# Fitting an antibody to the strands of LSm6

The site on U6 snRNA-associated Sm-like protein LSm6 posed a mixed chemical problem. Its strands displayed leucines and tyrosines among acidic and basic side chains, so an antibody Fv had to cover nonpolar surface while accommodating charges of both signs. All structures and outcomes here came from a structural model and remain plausible but untested predictions.

Target: MSKRTNPTDFLKNIIGKPVLVKLNTGTDFRGILTMLDGFMNIALEHSEEYEGGVLKRKYGDAFIRGNNVLYLSAQKKV

Starting Fv: VH: QVQLVQSGAEVKKPGASVKVSCKAFGYIFTRYAIHWVRQAPGQGLEWVGWINALSGKTNYAQKFQGRVTMTRDTSISTAYMELSRLRSDDTAVYYCARFPDLFERRAIWGQGTMVTVSS VL: DIQMTQSPSSVSASVGDRVTIACRASESIEDGLNWYQQRPGKAPQLLIYAADDLASGVPSRFSGSGSGTDFTLTINSLQPEDFATYYCQQNYSTPVTFGGGTKLEIK

Folding the sequences together gives this model.
């Protein structure tokens, strides 16, 4: 088995980087990750909300409660 | 297999209504919106609106406001589009689609439903 | 509403040619631009997401570029299966709008 990154190390390495967040409601967020805790609570800068694959709103700073988060991903080429 | 399957072709007279169904397979229906797009014969694509499959909230193109109603039944993973007070320029193929999102570079389109409005 | 203007409306080309198709938005849509291919009698199929990101399973001869208001789709070394109609589509705001289409025909 190849060496793999500790999940906590991965999460800390993406602070300050662009991330994608999928919510369990079919809404997505994109923004710069500023905080992530052990309950998947998430803070973003320059955040954008997408619904149905279409930009809905630009928030700037956003806080997302972890209980709504389905998953989080580092932003990468789609 | 992820797919969207639509109801069959319809022929309607002006002034009638049509309701097109779109059944989803192979994914969690409530996690994605369903868009409706139409295409008149020999013409381009025109967005009609979309519905959030979980909440049922909708957004319609202004051109269709007041004539279109989009609904869904989550128990059977099915979205519906109803267009009323039909006129001849509503003749088109009507598609349902799951558009690509920030996470997936894939769009899923139904096969299309031809609606013909003629006297 | 954001208008999407596609040009040319049609282009005639031969297998092996390079073709570019343009799409202009009436206001900035950043990278919120998708490209679709549609064969007659078939539903559209996604080629490019977010201006330049190739969709799953799409051949590398397709590429997209641009941001803001000016976008292009490039098809390198045309193949027989590439003769179809191409649409751009903005996903930056509702209502979602499409370009008028570009029909690519065999010469």
């Amino acid at each position: 088995m190849s060496k793999r990154t500790n999940p906590t190390d991965f999460l800390k390495n993406i602070i300050g980087k662009p991330v994608l967040v999928k919510l369990n409601t079919g809404t997505d967020f994109r923004g710069i990750l500023t905080m992530l805790d052990g309950f998947m609570n998430i803070a973003l800068e320059h955040s954008e909300e997408y619904e149905g694959g279409v930009l809905k709103r630009k928030y700037g700073d956003a806080f997302i409660r972890g209980n709504n988060v389905l998953y989080l991903s580092a932003q990468k080429k789609v | 297999q992820v797919q969207l399957v639509q109801s069959g072709a319809e022929v309607k007279k002006p002034g009638a209504s049509v309701k097109v169904s779109c059944k989803a397979f192979g994914y969690i229906f409530t996690r994605y919106a369903i868009h409706w797009v139409r295409q008149a014969p020999g013409q381009g694509l025109e967005w009609v609106g979309w519905i959030n499959a979980l909440s049922g909230k909708t957004n319609y193109a202004q051109k269709f406001q007041g004539r279109v109603t989009m609904t869904r039944d989550t128990s059977i993973s099915t979205a519906y589009m109803e267009l009323s007070r039909l006129r001849s320029d509503d003749t088109a193929v009507y598609y349902c689609a799951r558009f690509p999102d920030l996470f997936e570079r894939r769009a899923i389109w139904g096969q299309g439903t031809m609606v013909t409005v003629s006297s | 509403d954001i208008q999407m203007t596609q040009s040319p409306s049609s282009v005639s080309a031969s297998v092996g040619d390079r073709v570019t198709i343009a799409c202009r938005a009436s206001e900035s849509i950043e990278d919120g631009l998708n490209w679709y291919q549609q064969r007659p009698g078939k539903a559209p199929q996604l080629l490019i997401y977010a201006a330049d990101d190739l969709a799953s399973g799409v051949p590398s001869r397709f590429s997209g570029s641009g941001s803001g208001t000016d976008f292009t789709l490039t098809i390198n070394s045309l193949q027989p299966e590439d003769f179809a109609t191409y649409y751009c589509q903005q996903n930056y705001s509702t209502p979602v709008t499409f370009g008028g289409g570009t029909k690519l025909e065999i010469k």

Numbering is sequential along each chain, and antibody residues are marked heavy or light.

## 1. Light N91S

Light N91 hydrogen-bonded to the backbones of target G53 and L55 and rested against target V54. The serine mutant was a better predicted binder and became the parent sequence. Of those contacts, only the backbone-to-backbone bond with target L55 survived, so they did not explain the gain.

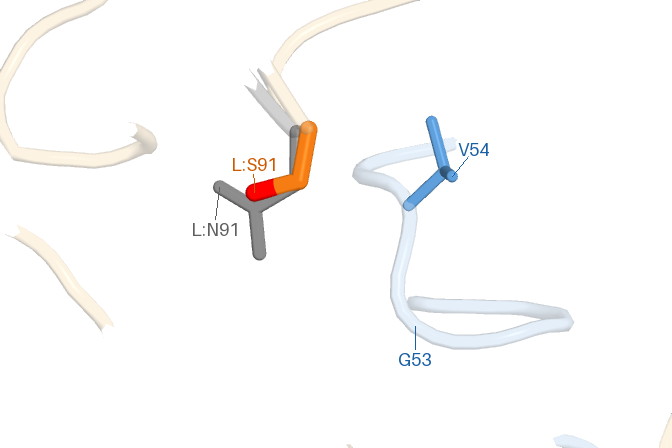
Light N91S beside target G53 and V54, with the old side chain gray, the new one orange and target residues blue. Dashes in these pictures mark polar contacts in a single prediction; a bond that most other predictions lack is treated as absent in the text.

## 2. Heavy P100H and D101E

Heavy P100 grazed target G53, while heavy D101 formed a salt bridge with target K22, close to the like-charged target D28. Predicted binding was essentially unchanged, and neither edit was kept. Glutamate preserved the bridge and reached target G52, but histidine made only glancing contact.

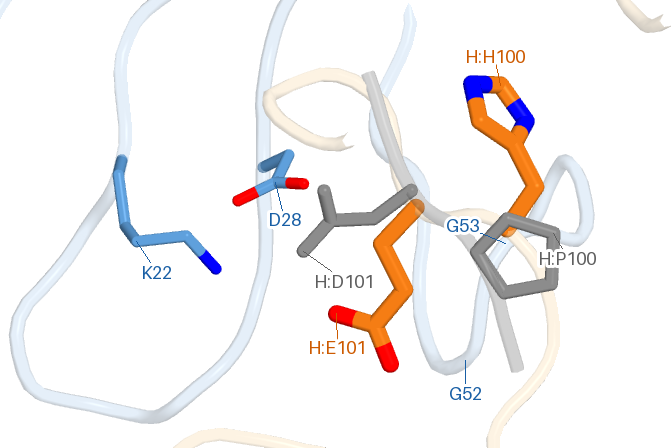
Heavy P100H and D101E near target K22, D28, G52 and G53.

## 3. Light Y92L

Light Y92 lay against target L55. Leucine made the Fv far less likely to bind, by the model, and was rejected. The mutant could not be placed reliably on the target, suggesting that the broad tyrosine ring gave support that a smaller aliphatic group could not.

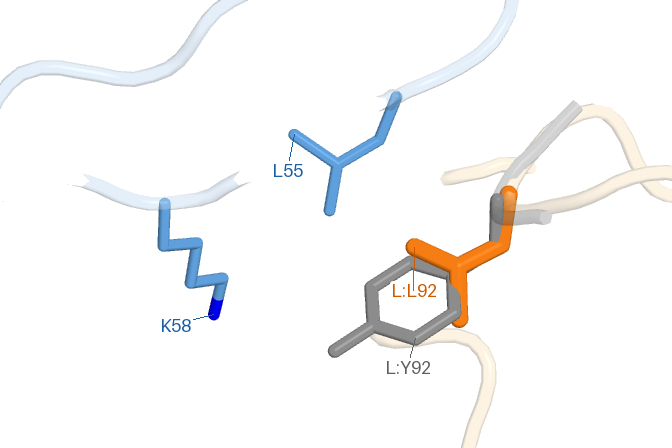
Light Y92L with target L55 and K58.

## 4. Light G32L

Light G32 had no consistent contact with the target. Leucine was expected to help and entered the parent sequence. It settled against target Y50 and L55, probably burying nonpolar surface that glycine had left uncovered.

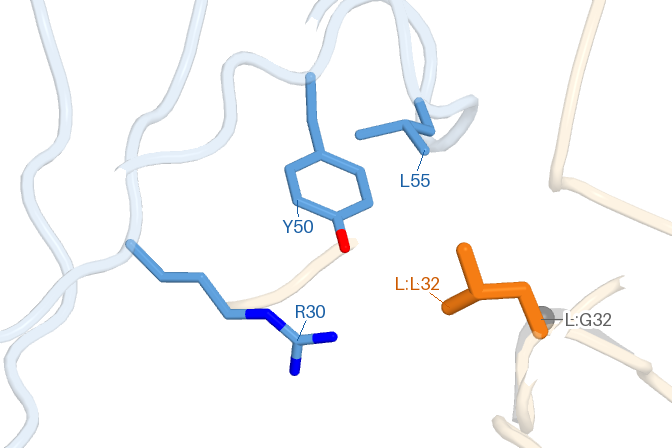
Light G32L beside target R30, Y50 and L55.

## 5. Heavy L102F and light L32G

Heavy L102 touched target L20, R30 and Y50, and light L32 covered target Y50 and L55. This mutant was a far poorer predicted binder and was dropped. Phenylalanine kept its predecessor's partners and added target D28, whereas glycine lost both contacts. That loss probably contributed, though the ring's own effect was not isolated.

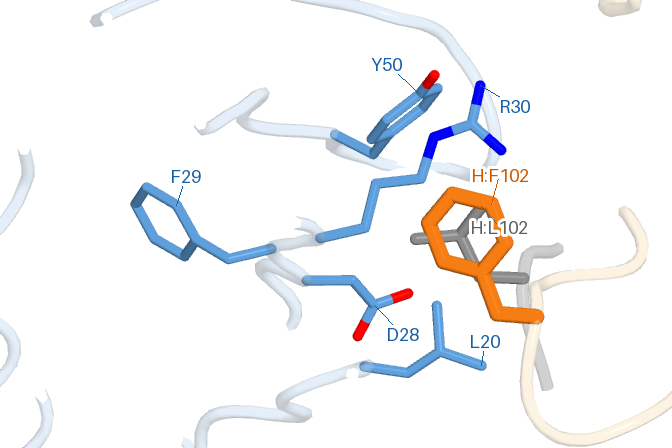
Heavy L102F among target L20, D28, R30 and Y50.

## 6. Heavy A33Y and L54K

Heavy A33 scarcely reached target G52, and heavy L54 leaned on target T25. Together the edits gave a better predicted binder, and both were kept. Tyrosine covered target E51 and G52 and hydrogen-bonded to the glutamate, while lysine only brushed target N24 and T25. Target E51 also traded a hydrogen bond with heavy N52 for a salt bridge with heavy K57. Fuller engagement of this region may explain the pair's benefit, but neither edit was tried alone.

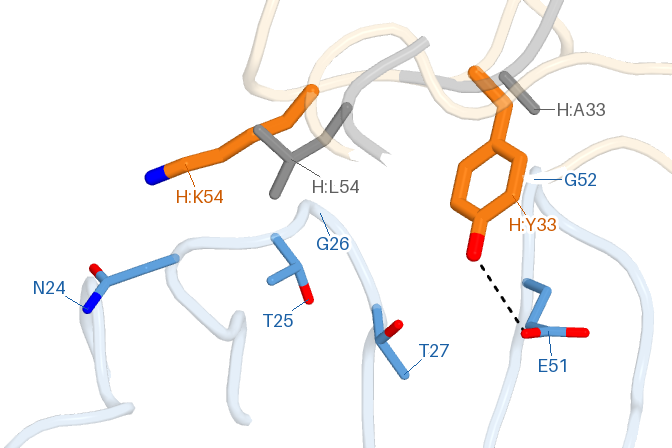
Heavy A33Y and L54K with target N24, T25, E51 and G52.

## 7. Light S93V

Light S93 skimmed target V54 and L55. Valine was expected neither to help nor to hurt, and serine stayed. The contact remained marginal, so the added methyl groups presumably buried little.

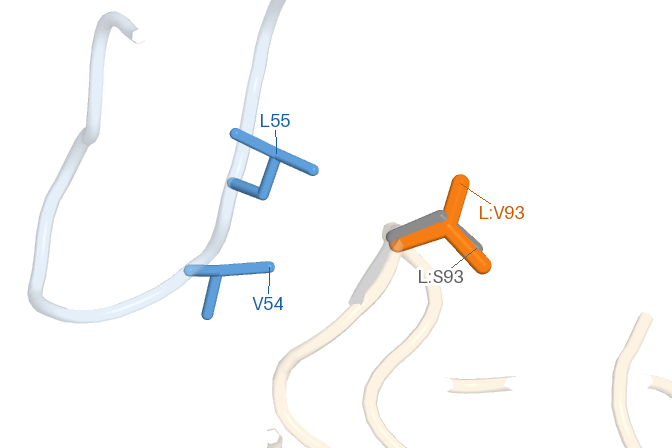
Light S93V near target V54 and L55.

## 8. Heavy R31W

Heavy R31 rested on target L70. Tryptophan left predicted binding about level and was not adopted. It added contact with target Y71 and a backbone hydrogen bond to target K22, but heavy D101 lost its bridge to that lysine. These changes may have cancelled.

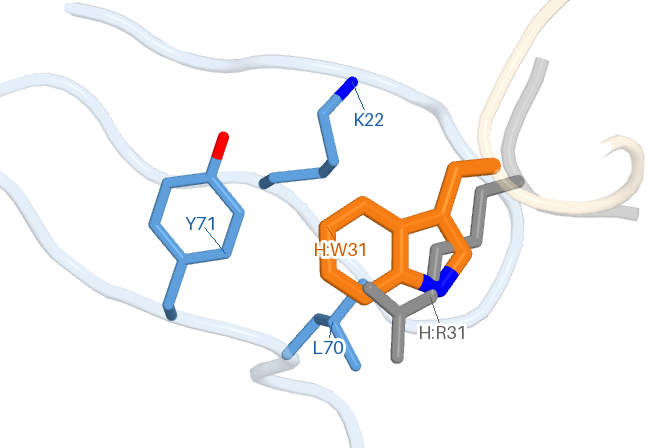
Heavy R31W beside target K22, L70 and Y71.

## 9. Heavy L102P and light S91N

Heavy L102 spanned target L20, R30 and Y50, and light S91 paired backbones with target L55. The mutant was less likely to bind, by the model, and was discarded. Proline held only target L20, heavy D101 lost its salt bridge, and heavy F103 lost target V21 and D28. Asparagine regained its original contacts, but had already fared worse than serine, so both edits may have contributed.

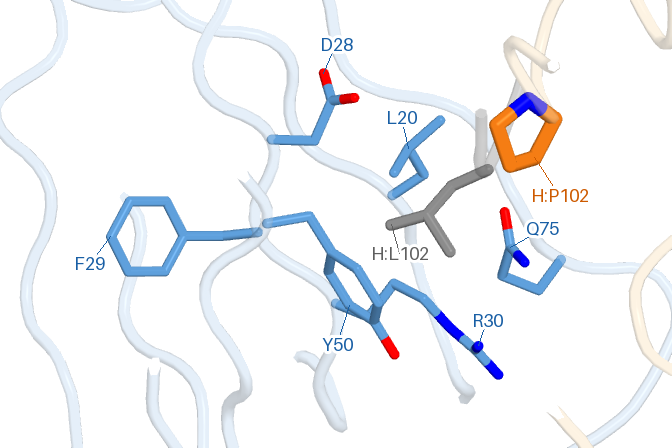
Heavy L102P with target L20, D28, R30 and Y50.

## 10. Heavy F99L and L102P

Heavy F99 only brushed target G52, while heavy L102 lay across target L20, R30 and Y50. The pair was expected to hurt, and the parent sequence stood. Heavy L99 remained peripheral, and proline hardly reached target L20 and D28. Lost leucine packing was a plausible cost in both proline mutants, although each carried a second edit.

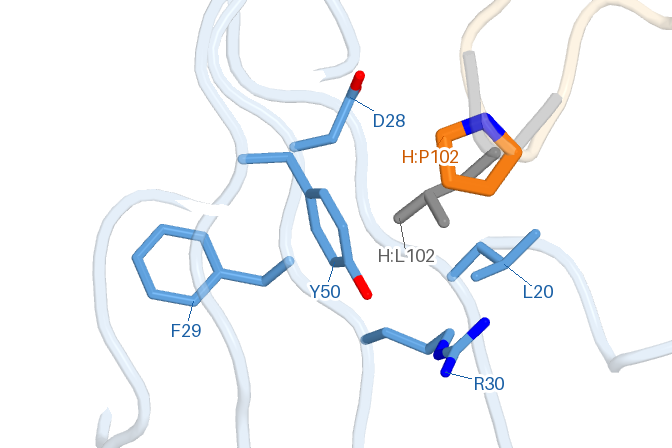
Heavy L102P near target L20, D28, F29, R30 and Y50.

## 11. Light T94A

Light T94 made slight contact with target V54. The alanine mutant was a comparable predicted binder and was not retained. Its contact was similarly faint, suggesting that the threonine hydroxyl contributed little.

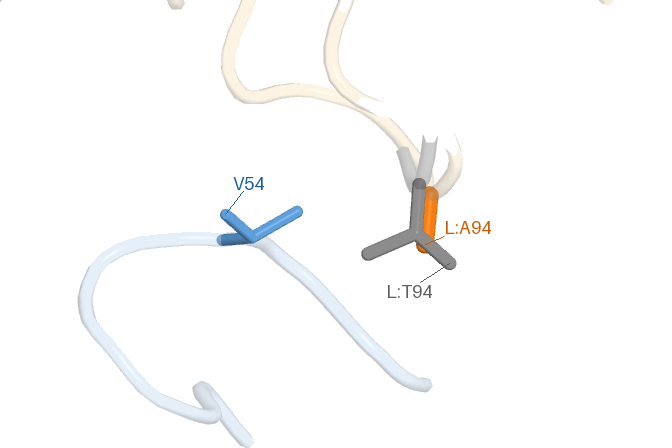
Light T94A beside target V54.

## 12. Light V96A

Light V96 also sat at the fringe of target V54. Shortening it made no appreciable difference to predicted binding, and valine stayed. Alanine still grazed that residue, while light S91 and T94 closed against it, perhaps compensating.

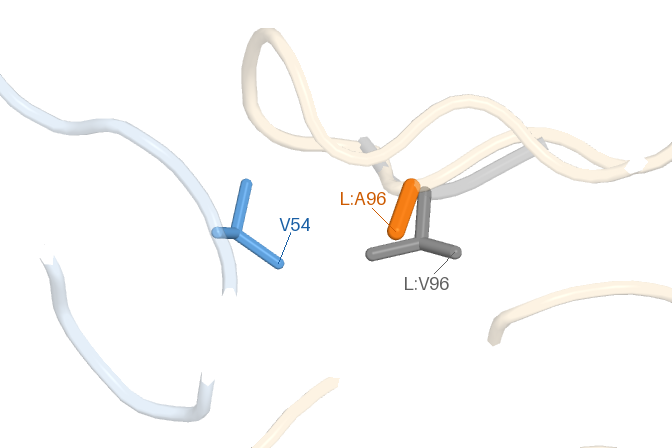
Light V96A near target V54.

## 13. Heavy F99L and light E30K

Heavy F99 skimmed target G52, and light E30 bridged to target K58 near the acidic target E48. The mutant was far less likely to bind, by the model, and was rejected. Heavy L99 remained marginal. Lysine paired with target E48 but approached the positive target R30 and K58. Repulsion was a likely cause, though the charge reversal was never tried alone.

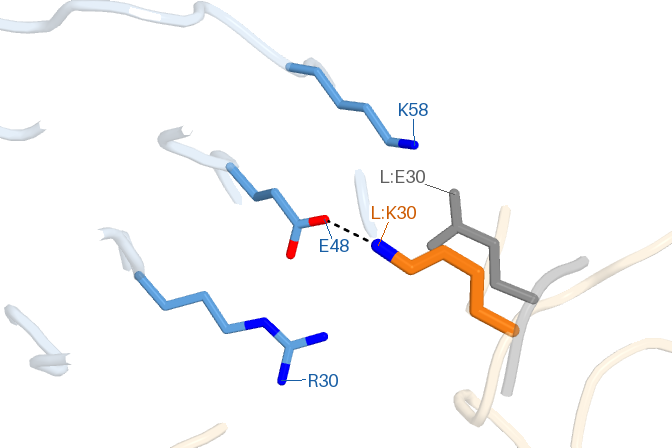
Light E30K among target R30, E48 and K58.

## 14. Heavy F103W

Heavy F103 covered target L20, V21, K22, D28 and Y71. Tryptophan gave an equivalent predicted binder and was not carried forward. It reached target S73 and hydrogen-bonded to target D28, while heavy D101 lost its salt bridge. The patch apparently accepted either ring, with gains and losses balancing.

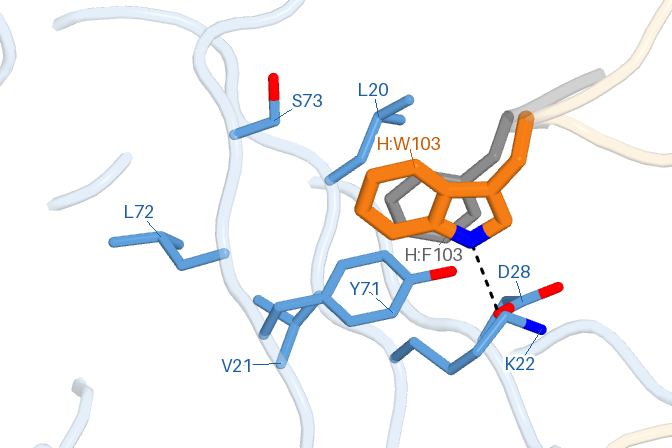
Heavy F103W with target L20, K22, D28, Y71 and S73.

## 15. Heavy P100R and D101E

Heavy P100 lay just within reach of target G53, and heavy D101 paired with target K22 beside target D28. This mutant was a better predicted binder and became the parent sequence. Glutamate kept the bridge and added target G52, while arginine merely grazed target G53. New backbone hydrogen bonds linked heavy R31 to target K22 and heavy L102 to target D28, hinting at a better seated loop. Heavy D101E had been neutral alongside histidine in an earlier parent sequence, so the gain could not be assigned to either edit.

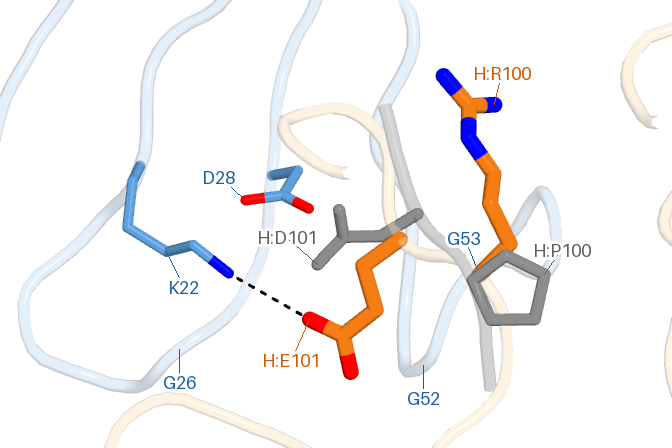
Heavy P100R and D101E near target K22, D28, G52 and G53.

## 16. Heavy E101L

Heavy E101 bridged to target K22 and touched target G52, with target D28 nearby. Leucine was expected to hurt and was dropped. It made only faint contacts, and heavy L102 lost its hold on target D28. The bridge had vanished without net cost in mutants 8 and 14, but here no tryptophan contacts compensated, which may explain the difference.

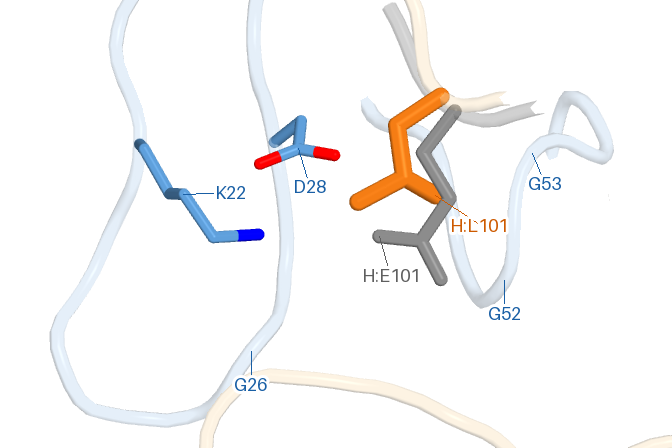
Heavy E101L with target K22, D28, G52 and G53.

## 17. Heavy W50R and light S93Y

Heavy W50 lay against target E51, and light S93 brushed target V54 and L55. The result was a far poorer predicted binder, and neither edit was kept. Tyrosine stayed peripheral. Arginine formed a salt bridge with target E51 and hydrogen-bonded to its backbone, but heavy K57 lost its own bridge there. Trading an aromatic face for a competing charge may have been costly, although a penalty from tyrosine could not be excluded.

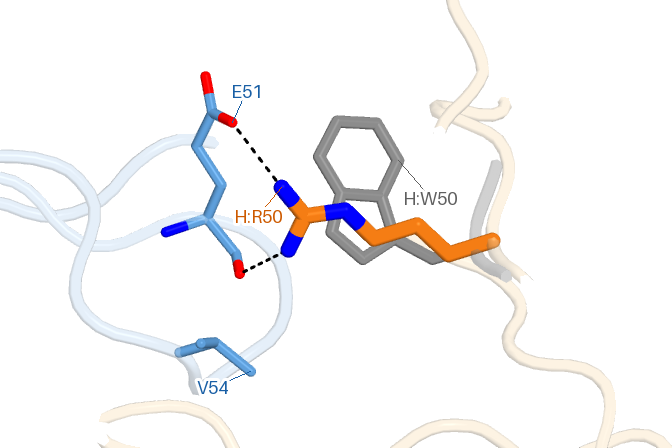
Heavy W50R beside target E51 and V54.

## 18. Light E30D

Light E30 paired with target K58 close to target E48. Aspartate was about as likely to bind, by the model, so glutamate stayed. The shorter acid kept both interactions, suggesting that length mattered little here.

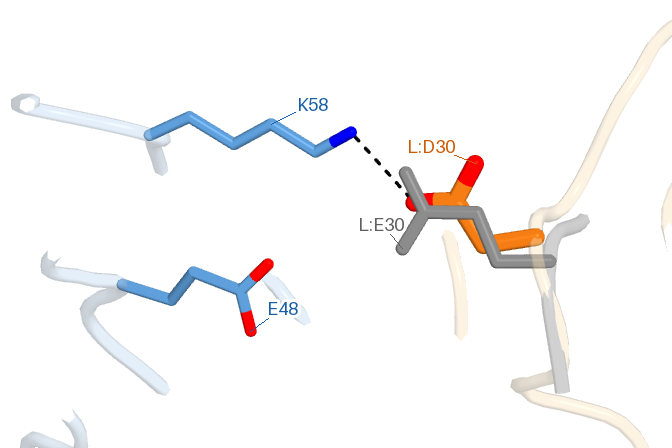
Light E30D with target E48 and K58.

## What the predictions favored

The best design was mutant 15, a far better predicted binder than the start. It carried light N91S and G32L with heavy A33Y, L54K, P100R and D101E.

Final Fv: VH: QVQLVQSGAEVKKPGASVKVSCKAFGYIFTRYYIHWVRQAPGQGLEWVGWINAKSGKTNYAQKFQGRVTMTRDTSISTAYMELSRLRSDDTAVYYCARFRELFERRAIWGQGTMVTVSS VL: DIQMTQSPSSVSASVGDRVTIACRASESIEDLLNWYQQRPGKAPQLLIYAADDLASGVPSRFSGSGSGTDFTLTINSLQPEDFATYYCQQSYSTPVTFGGGTKLEIK

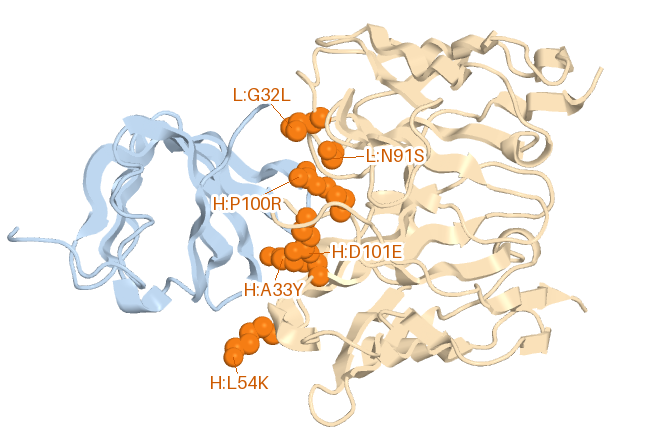
The final complex, with the target pale blue, the Fv pale orange and side chains that differ from the start as orange spheres.

The predictions favored hydrophobic cover across the strands: leucine at heavy 102 over target L20 and Y50, an aromatic ring at heavy 103 toward target Y71, and leucine at light 32 with tyrosine at light 92 around target L55. Serine was preferred to asparagine at light 91, whose backbone paired with the target's. Around target E51, the favored arrangement combined the rings of heavy Y33 and W50 with the charge of heavy K57.

Acids suited heavy 101, facing target K22, and light 30, facing target K58. Light 93, 94 and 96 tolerated modest edits without gain. The models argued against leucine at light 92 or heavy 101 and glycine at light 32. On the less certain evidence of paired edits, they also disfavored proline at heavy 102, lysine at light 30 and arginine at heavy 50, even though the last two each made a new salt bridge.